# Nanobody substitutions against ThiS

The target is the bacterial thiamine biosynthesis protein ThiS.

Target sequence: MNRVNFKIYINGKEFIIKENTTLTQLIEKLDLGKKSFALAVNSEVIKKENFESFIILPHSKIEIISAVGGG

Starting nanobody, numbered sequentially along the chain: QVQLQQSGGGLVQAGGSLRLSCAASGRTFSIAAMGWFRQAPGKEREFVGGIRWSSGRTTYADSVRGRFTISRDDAKATVYLQMNSLKPEDTAVYYCATTNYLDRDLPDGEDLIWGQGTQVTVSS

Modelled complex:
């Protein structure tokens, strides 16, 4: 089976994902699909329209910033 | 590095209840999922149930569905197993497990971090 997995970092915390994971899939795994946020990969902001075609590479540093929350 | 500390367990009469706890600690620890396995004498370790950390979605083995409930306290990095209507066949060592793999609820095998185990004995 296809079990190539690798490390990434989300807001400084280490997670493991499988190869060929898109940003869309990542957002679904994080339960953020209904939420407002900005996302950067390796310090480059990625527009939501490009999430589906963006394949996450090993050791990517992903920053997710919530836009709203009051807290 | 990452440690899981289990508590709870013990001896209980059939029909009784127990609550198990498992707290995660360690630097830079991240939780994608946590859950519970059990191993009865002479049997292979089996999945009991788990929870996806971000959504709170739970999954249970058929043998415990409706009797066991998993919950979490995110602030304490702690998962709980509430076991109701216990039966003698629930007798086992219960292990909590955690993973930082996002692509599945709880991966099998070597990718899990395991707790020390807690004996649960259900007598008739």
């Amino acid at each position: 089976m296809n079990r190539v997995n690798f490390k990434i970092y989300i807001n400084g915390k280490e997670f493991i994902i499988k190869e060929n994971t898109t940003l869309t899939q990542l957002i679904e795994k994080l339960d953020l699909g209904k939420k407002s946020f900005a996302l950067a990969v390796n310090s480059e902001v990625i527009k939501k329209e490009n999430f589906e075609s963006f394949i996450i590479l090993p050791h990517s540093k992903i920053e997710i910033i919530s836009a709203v929350g009051g807290g | 590095q990452v440690q899981l500390q289990q508590s709870g367990g013990g001896l209980v009469q059939a029909g009784g209840s127990l609550r198990l706890s498992c707290a995660a600690s360690g630097r830079t620890f991240s939780i994608a999922a946590m859950g519970w396995f059990r191993q009865a004498p002479g049997k292979e370790r089996e999945f009991v149930g788990g929870i996806r950390w971000s959504s709170g979605r739970t999954t249970y083995a058929d043998s415990v569905r409706g009797r066991f409930t998993i919950s979490r306290d995110d602030a304490k990095a702690t998962v709980y197993l509430q076991m109701n209507s216990l039966k003698p066949e629930d007798t086992a060592v219960y292990y909590c497990a955690t993973t930082n793999y996002l692509d599945r609820d709880l991966p099998d095998g070597e990718d899990l971090i395991w707790g020390q185990g807690t004996q649960v004995t259900v007598s008739s």

All structures and binding effects described here are computed estimates, and none has been tested by experiment.

## Round 1: S30Y/S55N/Y101L

In the binder's CDR1, Ser30 lies against target Lys13 and Phe15 and hydrogen-bonds to the Glu14 backbone. Ser55 in CDR2 touches target Asp31, and Tyr101 in CDR3 rests on target Ile16.

The triple substitution underperforms in silico, so the starting sequence remains the working design. Tyr30 contacts target Glu14 and Phe15 but loses Lys13, Asn55 only grazes Asp31, and Leu101 reaches both Ile16 and Ile17. Binder Thr28 gains a backbone hydrogen bond to target Glu14, and binder Asp103 a salt bridge to target Lys18. These gains evidently fall short, though the loss cannot be assigned to one substitution.

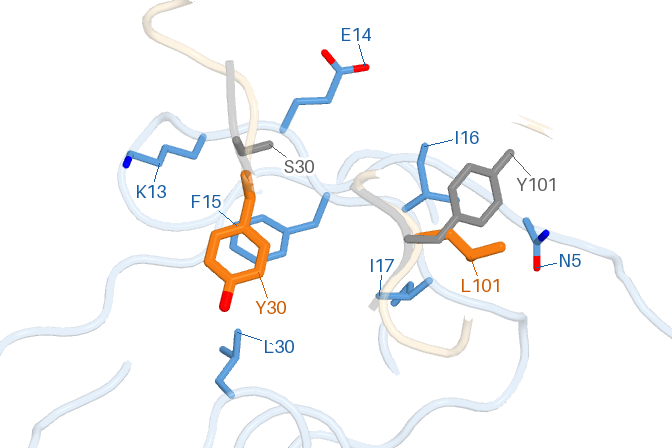
S30Y and Y101L near target Lys13, Glu14, Phe15 and Ile16, with old side chains in gray, new ones in orange and target residues in blue. Throughout, dashed lines are the polar contacts of just the one model drawn; the text follows the consensus of the predictions, so the two can differ.

## Round 2: E110R

Binder Glu110, in CDR3, has no stable contact with the target. Reversing its charge leaves predicted affinity essentially unchanged, and the substitution is not kept. Arg110 also stays clear of ThiS, which probably explains why the charge matters so little.

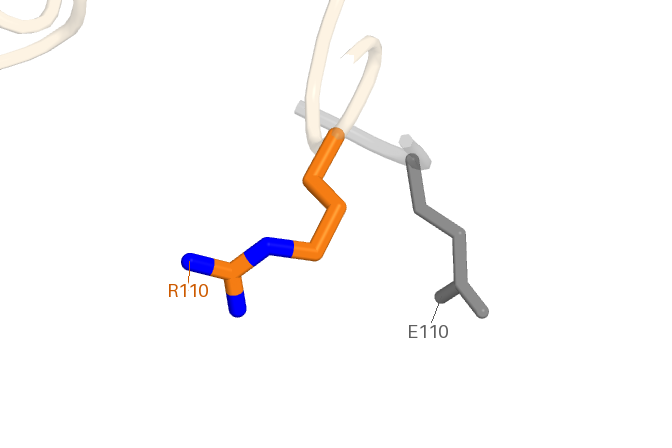
E110R, with the old binder overlaid on the new pose and no target residue near enough to draw.

## Round 3: T28M/R52K/D105T

Binder Arg52, in CDR2, hydrogen-bonds to the backbone of target Lys29. Neither Thr28 in CDR1 nor Asp105 in CDR3 engages the target steadily.

Predicted affinity rises, and all three substitutions enter the working design. Lys52 keeps the backbone bond and adds a salt bridge to target Asp31, which also gains a hydrogen bond from binder Ser54. Met28 brushes target Glu14, while Thr105 makes no lasting contact. Better pairing with the Asp31 carboxylate is a plausible contributor, but this round cannot separate the three changes.

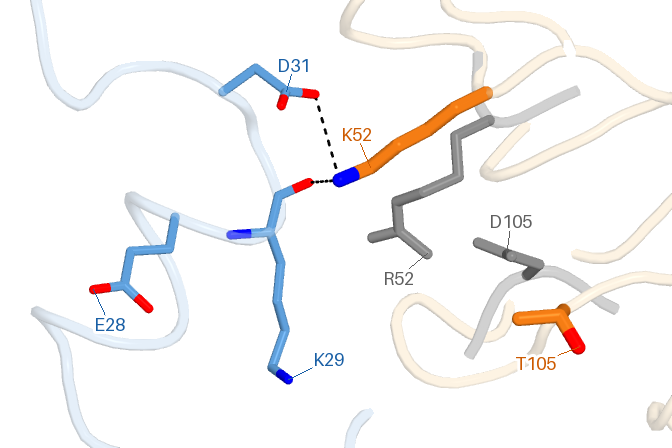
R52K and D105T, shown with target Glu28, Lys29 and Asp31.

## Round 4: L112N

Leu112, late in the binder's CDR3, makes no regular contact with ThiS. With asparagine here, computed binding goes up, and the substitution is carried forward.

Asn112 does not engage the target either. Elsewhere, binder Ser54 now nestles against target Asp31, while binder Asp103 loses its hydrogen bond to the target Lys18 backbone and its contact with Lys29. These shifts do not clearly explain the gain, which may be an indirect effect on loop shape.

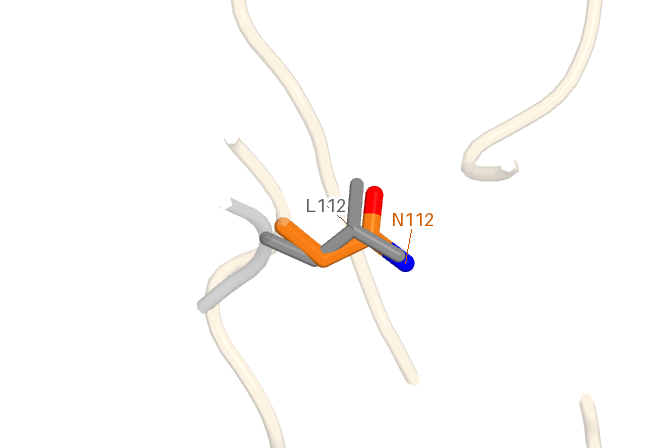
L112N, with no target residue close enough to appear.

## Round 5: L102V

Binder Leu102, in CDR3, sits among target Phe15, Ile17, Lys29 and Leu30, and its backbone hydrogen-bonds to that of Ile16. Predicted affinity falls sharply with valine, and Leu102 stays.

The variant cannot be placed reliably on the target, so its contacts are unknown. Leucine appears to fit a largely hydrophobic pocket between a target strand and helix, which the shorter, beta-branched valine may be unable to fill.

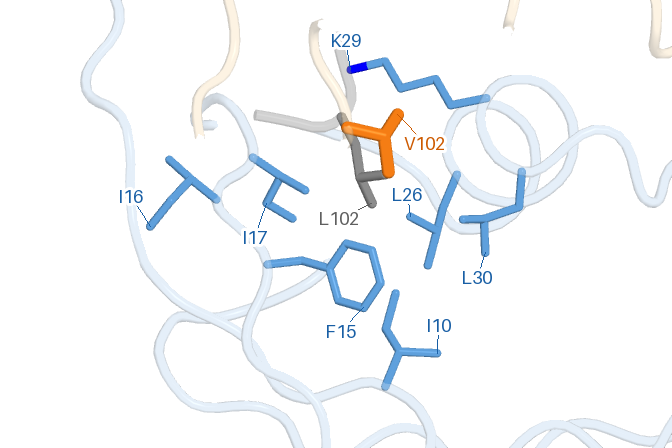
L102V among target Phe15, Ile16, Ile17, Leu26, Lys29 and Leu30.

## Round 6: D103R

The next CDR3 residue, Asp103, lies against target Lys18. The arginine variant underperforms badly in silico and is set aside. No dependable model of the complex emerges. A likely reason is that an acidic side chain suits the neighboring lysine, whereas arginine brings like charges together.

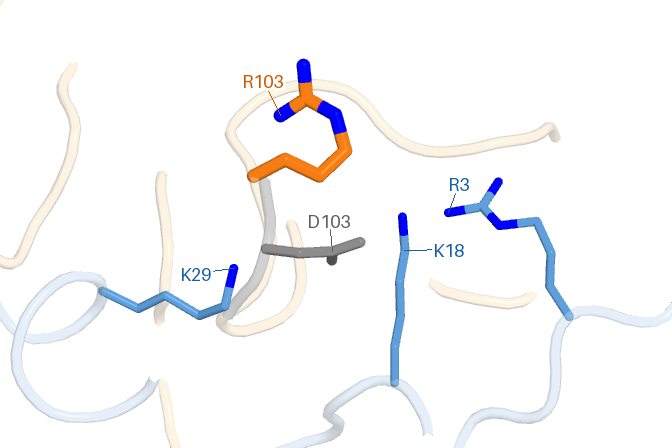
D103R overlaid on the earlier design's pose, with target Arg3, Lys18 and Lys29.

## Round 7: M28T

In the working design, binder Met28 rests against target Glu14. Restoring the original threonine makes predicted affinity decrease, so methionine is retained.

Thr28 only skims target Lys13 and Glu14. The longer, flexible methionine probably reaches this strand more easily. This single reversion suggests that Met28 supplied part of the gain in round 3.

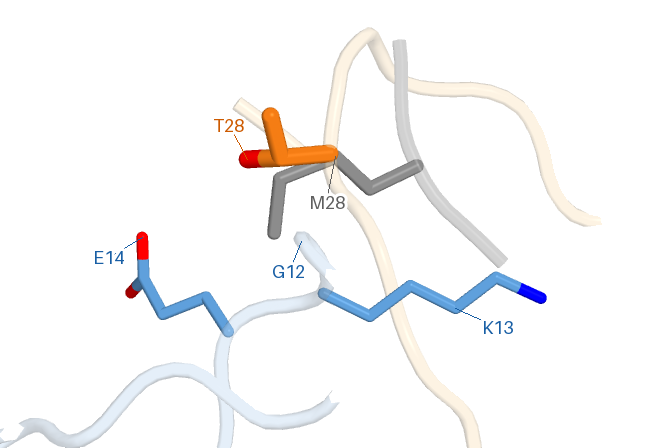
M28T beside target Gly12, Lys13 and Glu14.

## Round 8: S55L

Binder Ser55 touches target Asp31 and hydrogen-bonds to it through its own backbone. Computed binding goes down steeply with leucine, and the working design is unchanged.

Leu55 still touches Asp31, but the hydrogen bond is gone. A bulky hydrocarbon is a poor neighbor for a carboxylate and may keep the CDR2 backbone from approaching closely.

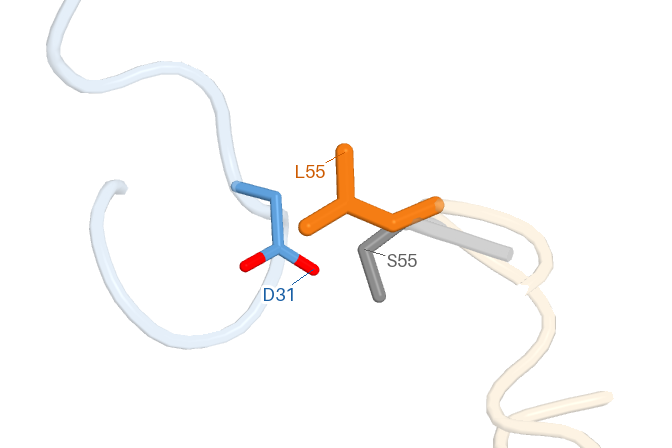
S55L next to target Asp31.

## Round 9: S30V/S54H/Y101S

Binder Ser30 hydrogen-bonds to the target Glu14 backbone and touches Phe15. Ser54 lies against target Leu30 and Asp31, hydrogen-bonding to the latter, and Tyr101 covers target Asn5 and Ile16.

Together, the substitutions bring a large decrease in predicted affinity, and none is kept. The binding geometry is too uncertain to interpret. Crowding at binder positions 30 and 54 and removal of the ring at 101 are all possible causes.

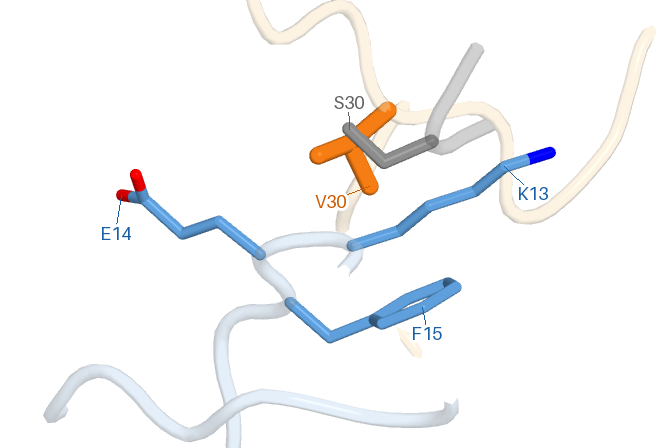
S30V with target Lys13, Glu14 and Phe15.

## Round 10: S55R

This substitution puts a positive charge on binder position 55, where serine contacts target Asp31 and offers it a backbone hydrogen bond. The variant underperforms the working design in silico and is dropped.

Arg55 touches Asp31 but forms neither that bond nor a salt bridge. Binder Lys52 also loses both its salt bridge to target Asp31 and its bond to the Lys29 backbone. As with leucine, a larger side chain seems to disturb the CDR2 arrangement, even when its charge is complementary.

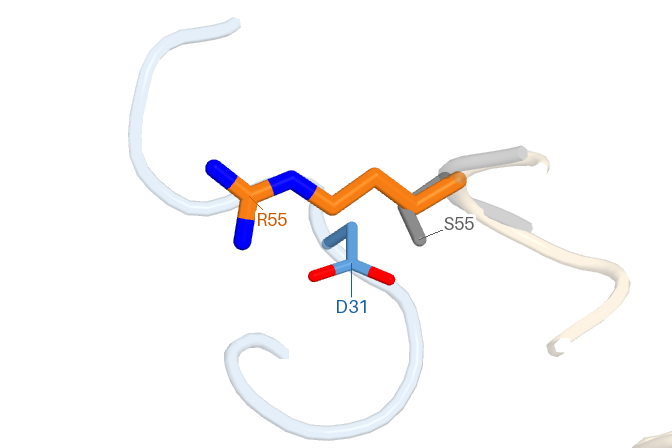
S55R alongside target Asp31.

## Round 11: S30L/S54Y/S55T

Three binder serines are enlarged at once. Ser30 contacts target Glu14 and Phe15, Ser54 touches target Leu30, and both Ser54 and Ser55 hydrogen-bond to target Asp31.

Predicted affinity falls a long way, and the serines remain. Modeling yields no trustworthy arrangement of the two proteins. The result is consistent with limited room where CDR1 and CDR2 meet the target, without showing which position is responsible.

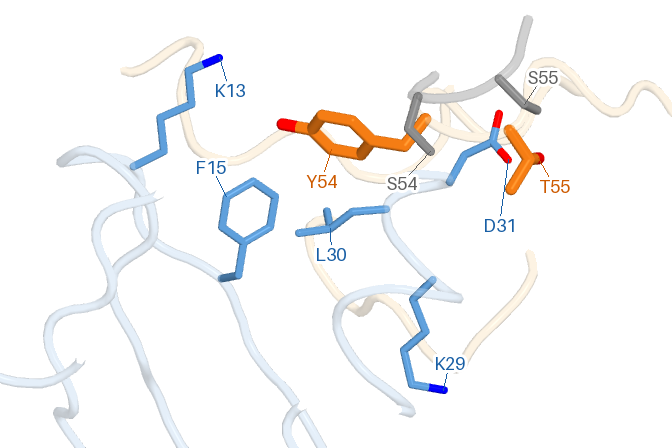
S54Y and S55T, shown with target Lys13, Phe15, Lys29, Leu30 and Asp31.

## Round 12: Y101E

The ring of binder Tyr101 spans target Asn5 and Ile16. With glutamate in its place, computed binding goes down markedly, and tyrosine is retained.

Glu101 keeps the Ile16 contact but loses Asn5. Binder Asp103 regains a hydrogen bond to the target Lys18 backbone, while binder Lys52 loses its salt bridge to target Asp31. A broad aromatic face probably covers this patch better than a carboxylate, which is costly to shield from water beside an isoleucine.

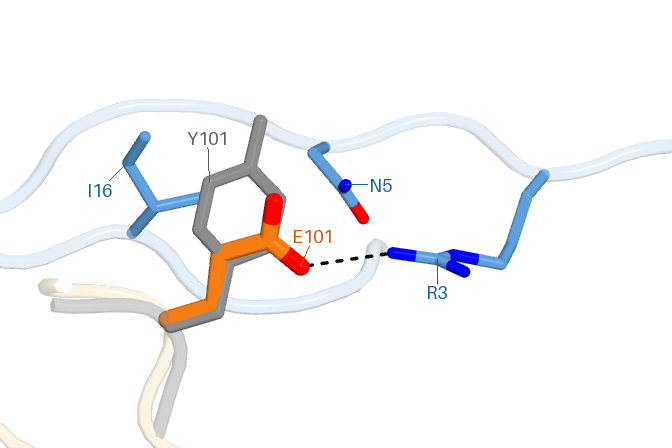
Y101E near target Arg3, Asn5 and Ile16.

## Round 13: L102K

Lysine replaces binder Leu102 in the pocket lined by target Phe15, Ile17, Lys29 and Leu30. Predicted affinity decreases drastically, and the substitution is discarded.

No credible binding mode is found. Lysine has the length that valine lacks, but it would presumably carry a charge into mostly nonpolar surroundings, close to the target's own Lys29.

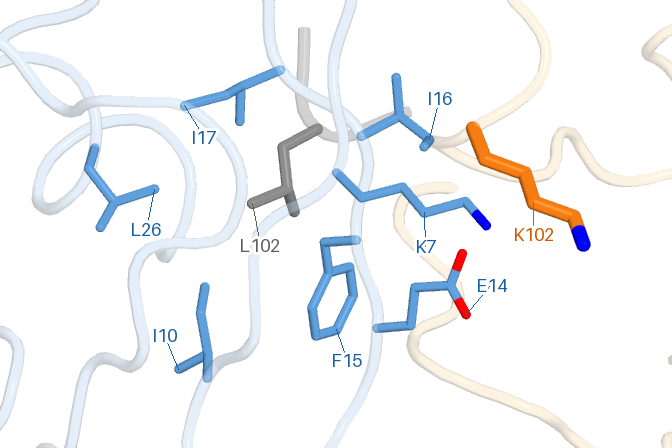
L102K superimposed on the earlier design's pose, with target residues including Ile10, Phe15, Ile17 and Leu26.

## Round 14: L102F

Phenylalanine keeps binder position 102 hydrophobic while adding bulk where leucine meets target Phe15, Ile17, Lys29 and Leu30. It underperforms by a wide margin in silico, so leucine stays.

The model again fails to settle on a complex. Taken with valine and lysine, this suggests that the pocket selects for shape as well as hydrophobicity. A rigid ring may not fit while the backbone stays paired with target Ile16.

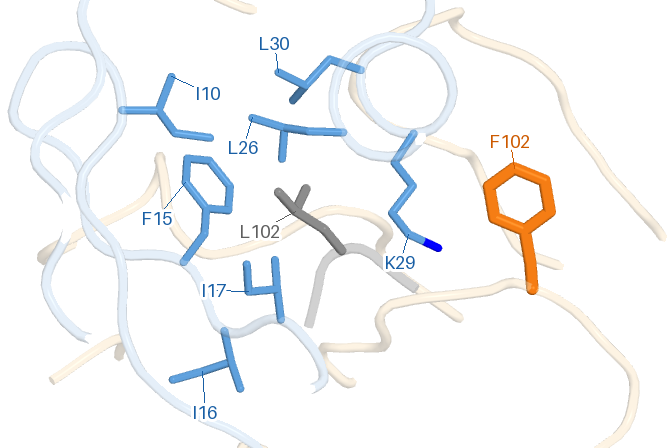
L102F overlaid on the earlier design's pose, amid target Phe15, Ile17, Leu26, Lys29 and Leu30.

## Round 15: R27S/S54G/L102Y

Binder Arg27, in CDR1, has no consistent target contact. Ser54 engages target Leu30 and Asp31, and Leu102 occupies the pocket beside target Phe15 and Ile17.

Computed binding goes down heavily, and the working design stands. The variant's placement is unreliable. Given the phenylalanine result, Tyr102 is a reasonable suspect, but Gly54 also removes a hydroxyl next to target Asp31, and none of the substitutions is tested alone.

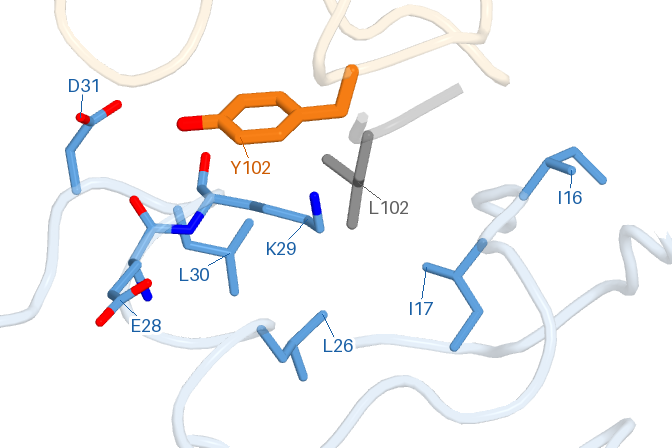
L102Y laid onto the earlier design's pose, with target residues including Ile17, Leu26, Lys29 and Leu30.

## Round 16: S30G

Glycine removes the side chain of binder Ser30, which hydrogen-bonds to the target Glu14 backbone and touches Phe15. Predicted affinity rises substantially, and Gly30 joins the working design.

Gly30 no longer touches Phe15, and it bonds to Glu14 backbone to backbone. Binder Arg27 gains a hydrogen bond from its backbone to target Lys13, and binder Asn100 now lies against target Phe15. Glycine's small size and conformational freedom may let CDR1 settle closer along the target strand. That would fit the losses with tyrosine, valine and leucine here, although each came with other substitutions.

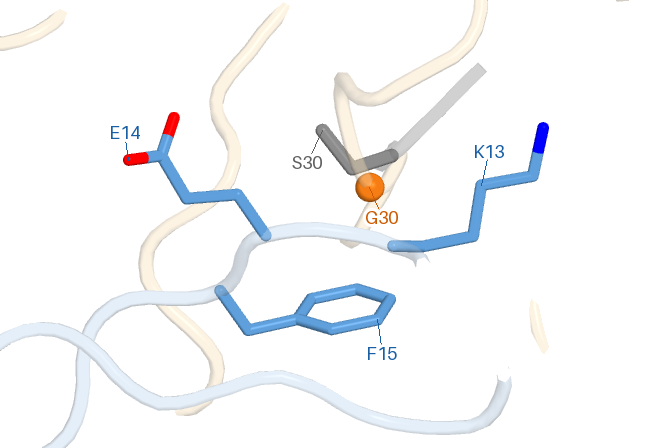
S30G beside target Lys13, Glu14 and Phe15.

## Round 17: D103H

Binder Asp103 now forms a salt bridge with target Lys18 as well as lying against it. With histidine, predicted affinity falls severely, and aspartate is kept.

The complex cannot be modeled with any assurance. Histidine, like arginine, is larger than aspartate and lacks its negative charge, so losing a compact partner for Lys18 could explain both results.

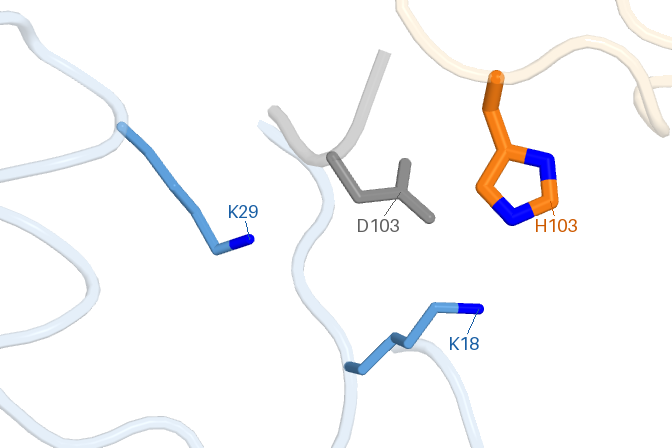
D103H superimposed on the earlier design's pose, with target Lys18 and Lys29.

## The resulting design and what ThiS favors

The best design overall comes from round 16 and carries T28M/S30G/R52K/D105T/L112N. It far outperforms the starting nanobody in silico, and its interface is predicted with confidence.

Final sequence: QVQLQQSGGGLVQAGGSLRLSCAASGRMFGIAAMGWFRQAPGKEREFVGGIKWSSGRTTYADSVRGRFTISRDDAKATVYLQMNSLKPEDTAVYYCATTNYLDRTLPDGEDNIWGQGTQVTVSS

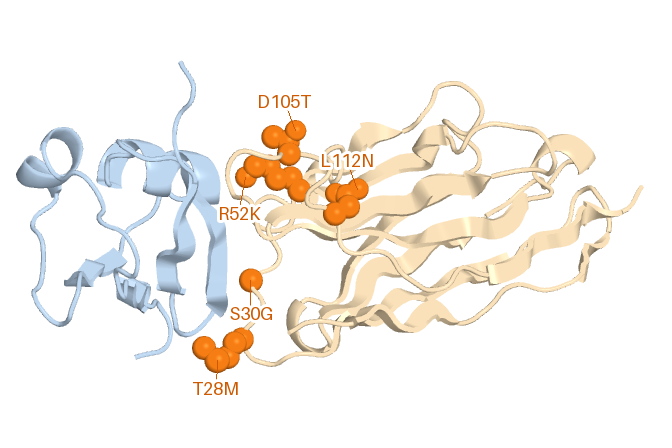
The whole final complex, with the target in pale blue, the binder in pale orange and side chains that differ from the start as orange spheres.

The predictions favor a binder that pairs its backbone with the target strand from Lys13 to Ile16. Binder Arg27 bonds to target Lys13, Met28 and Gly30 to Glu14, and Asn100 and Leu102 to Ile16. Glycine is preferred at binder position 30. Methionine does better than threonine at 28 and, in the final model, also reaches target Tyr9.

In CDR3, the models favor leucine at 102 for the pocket formed by target Phe15, Ile17, Lys29 and Leu30. Shorter, aromatic and charged replacements all fare much worse. On either side, they favor tyrosine at 101 over target Asn5 and Ile16, and aspartate at 103 opposite target Lys18.

In CDR2, the favored arrangement surrounds target Asp31 with a lysine at 52 and small, polar serines at 54 and 55, although Lys52 and Ser54 are never varied alone. Away from the interface, the charge at binder position 110 matters little, while asparagine at 112 helps for reasons the contacts leave unclear.

The predictions argue against added bulk at binder positions 30 and 55, and possibly 54, against an acid at 101, and against giving up either the leucine at 102 or the carboxylate at 103.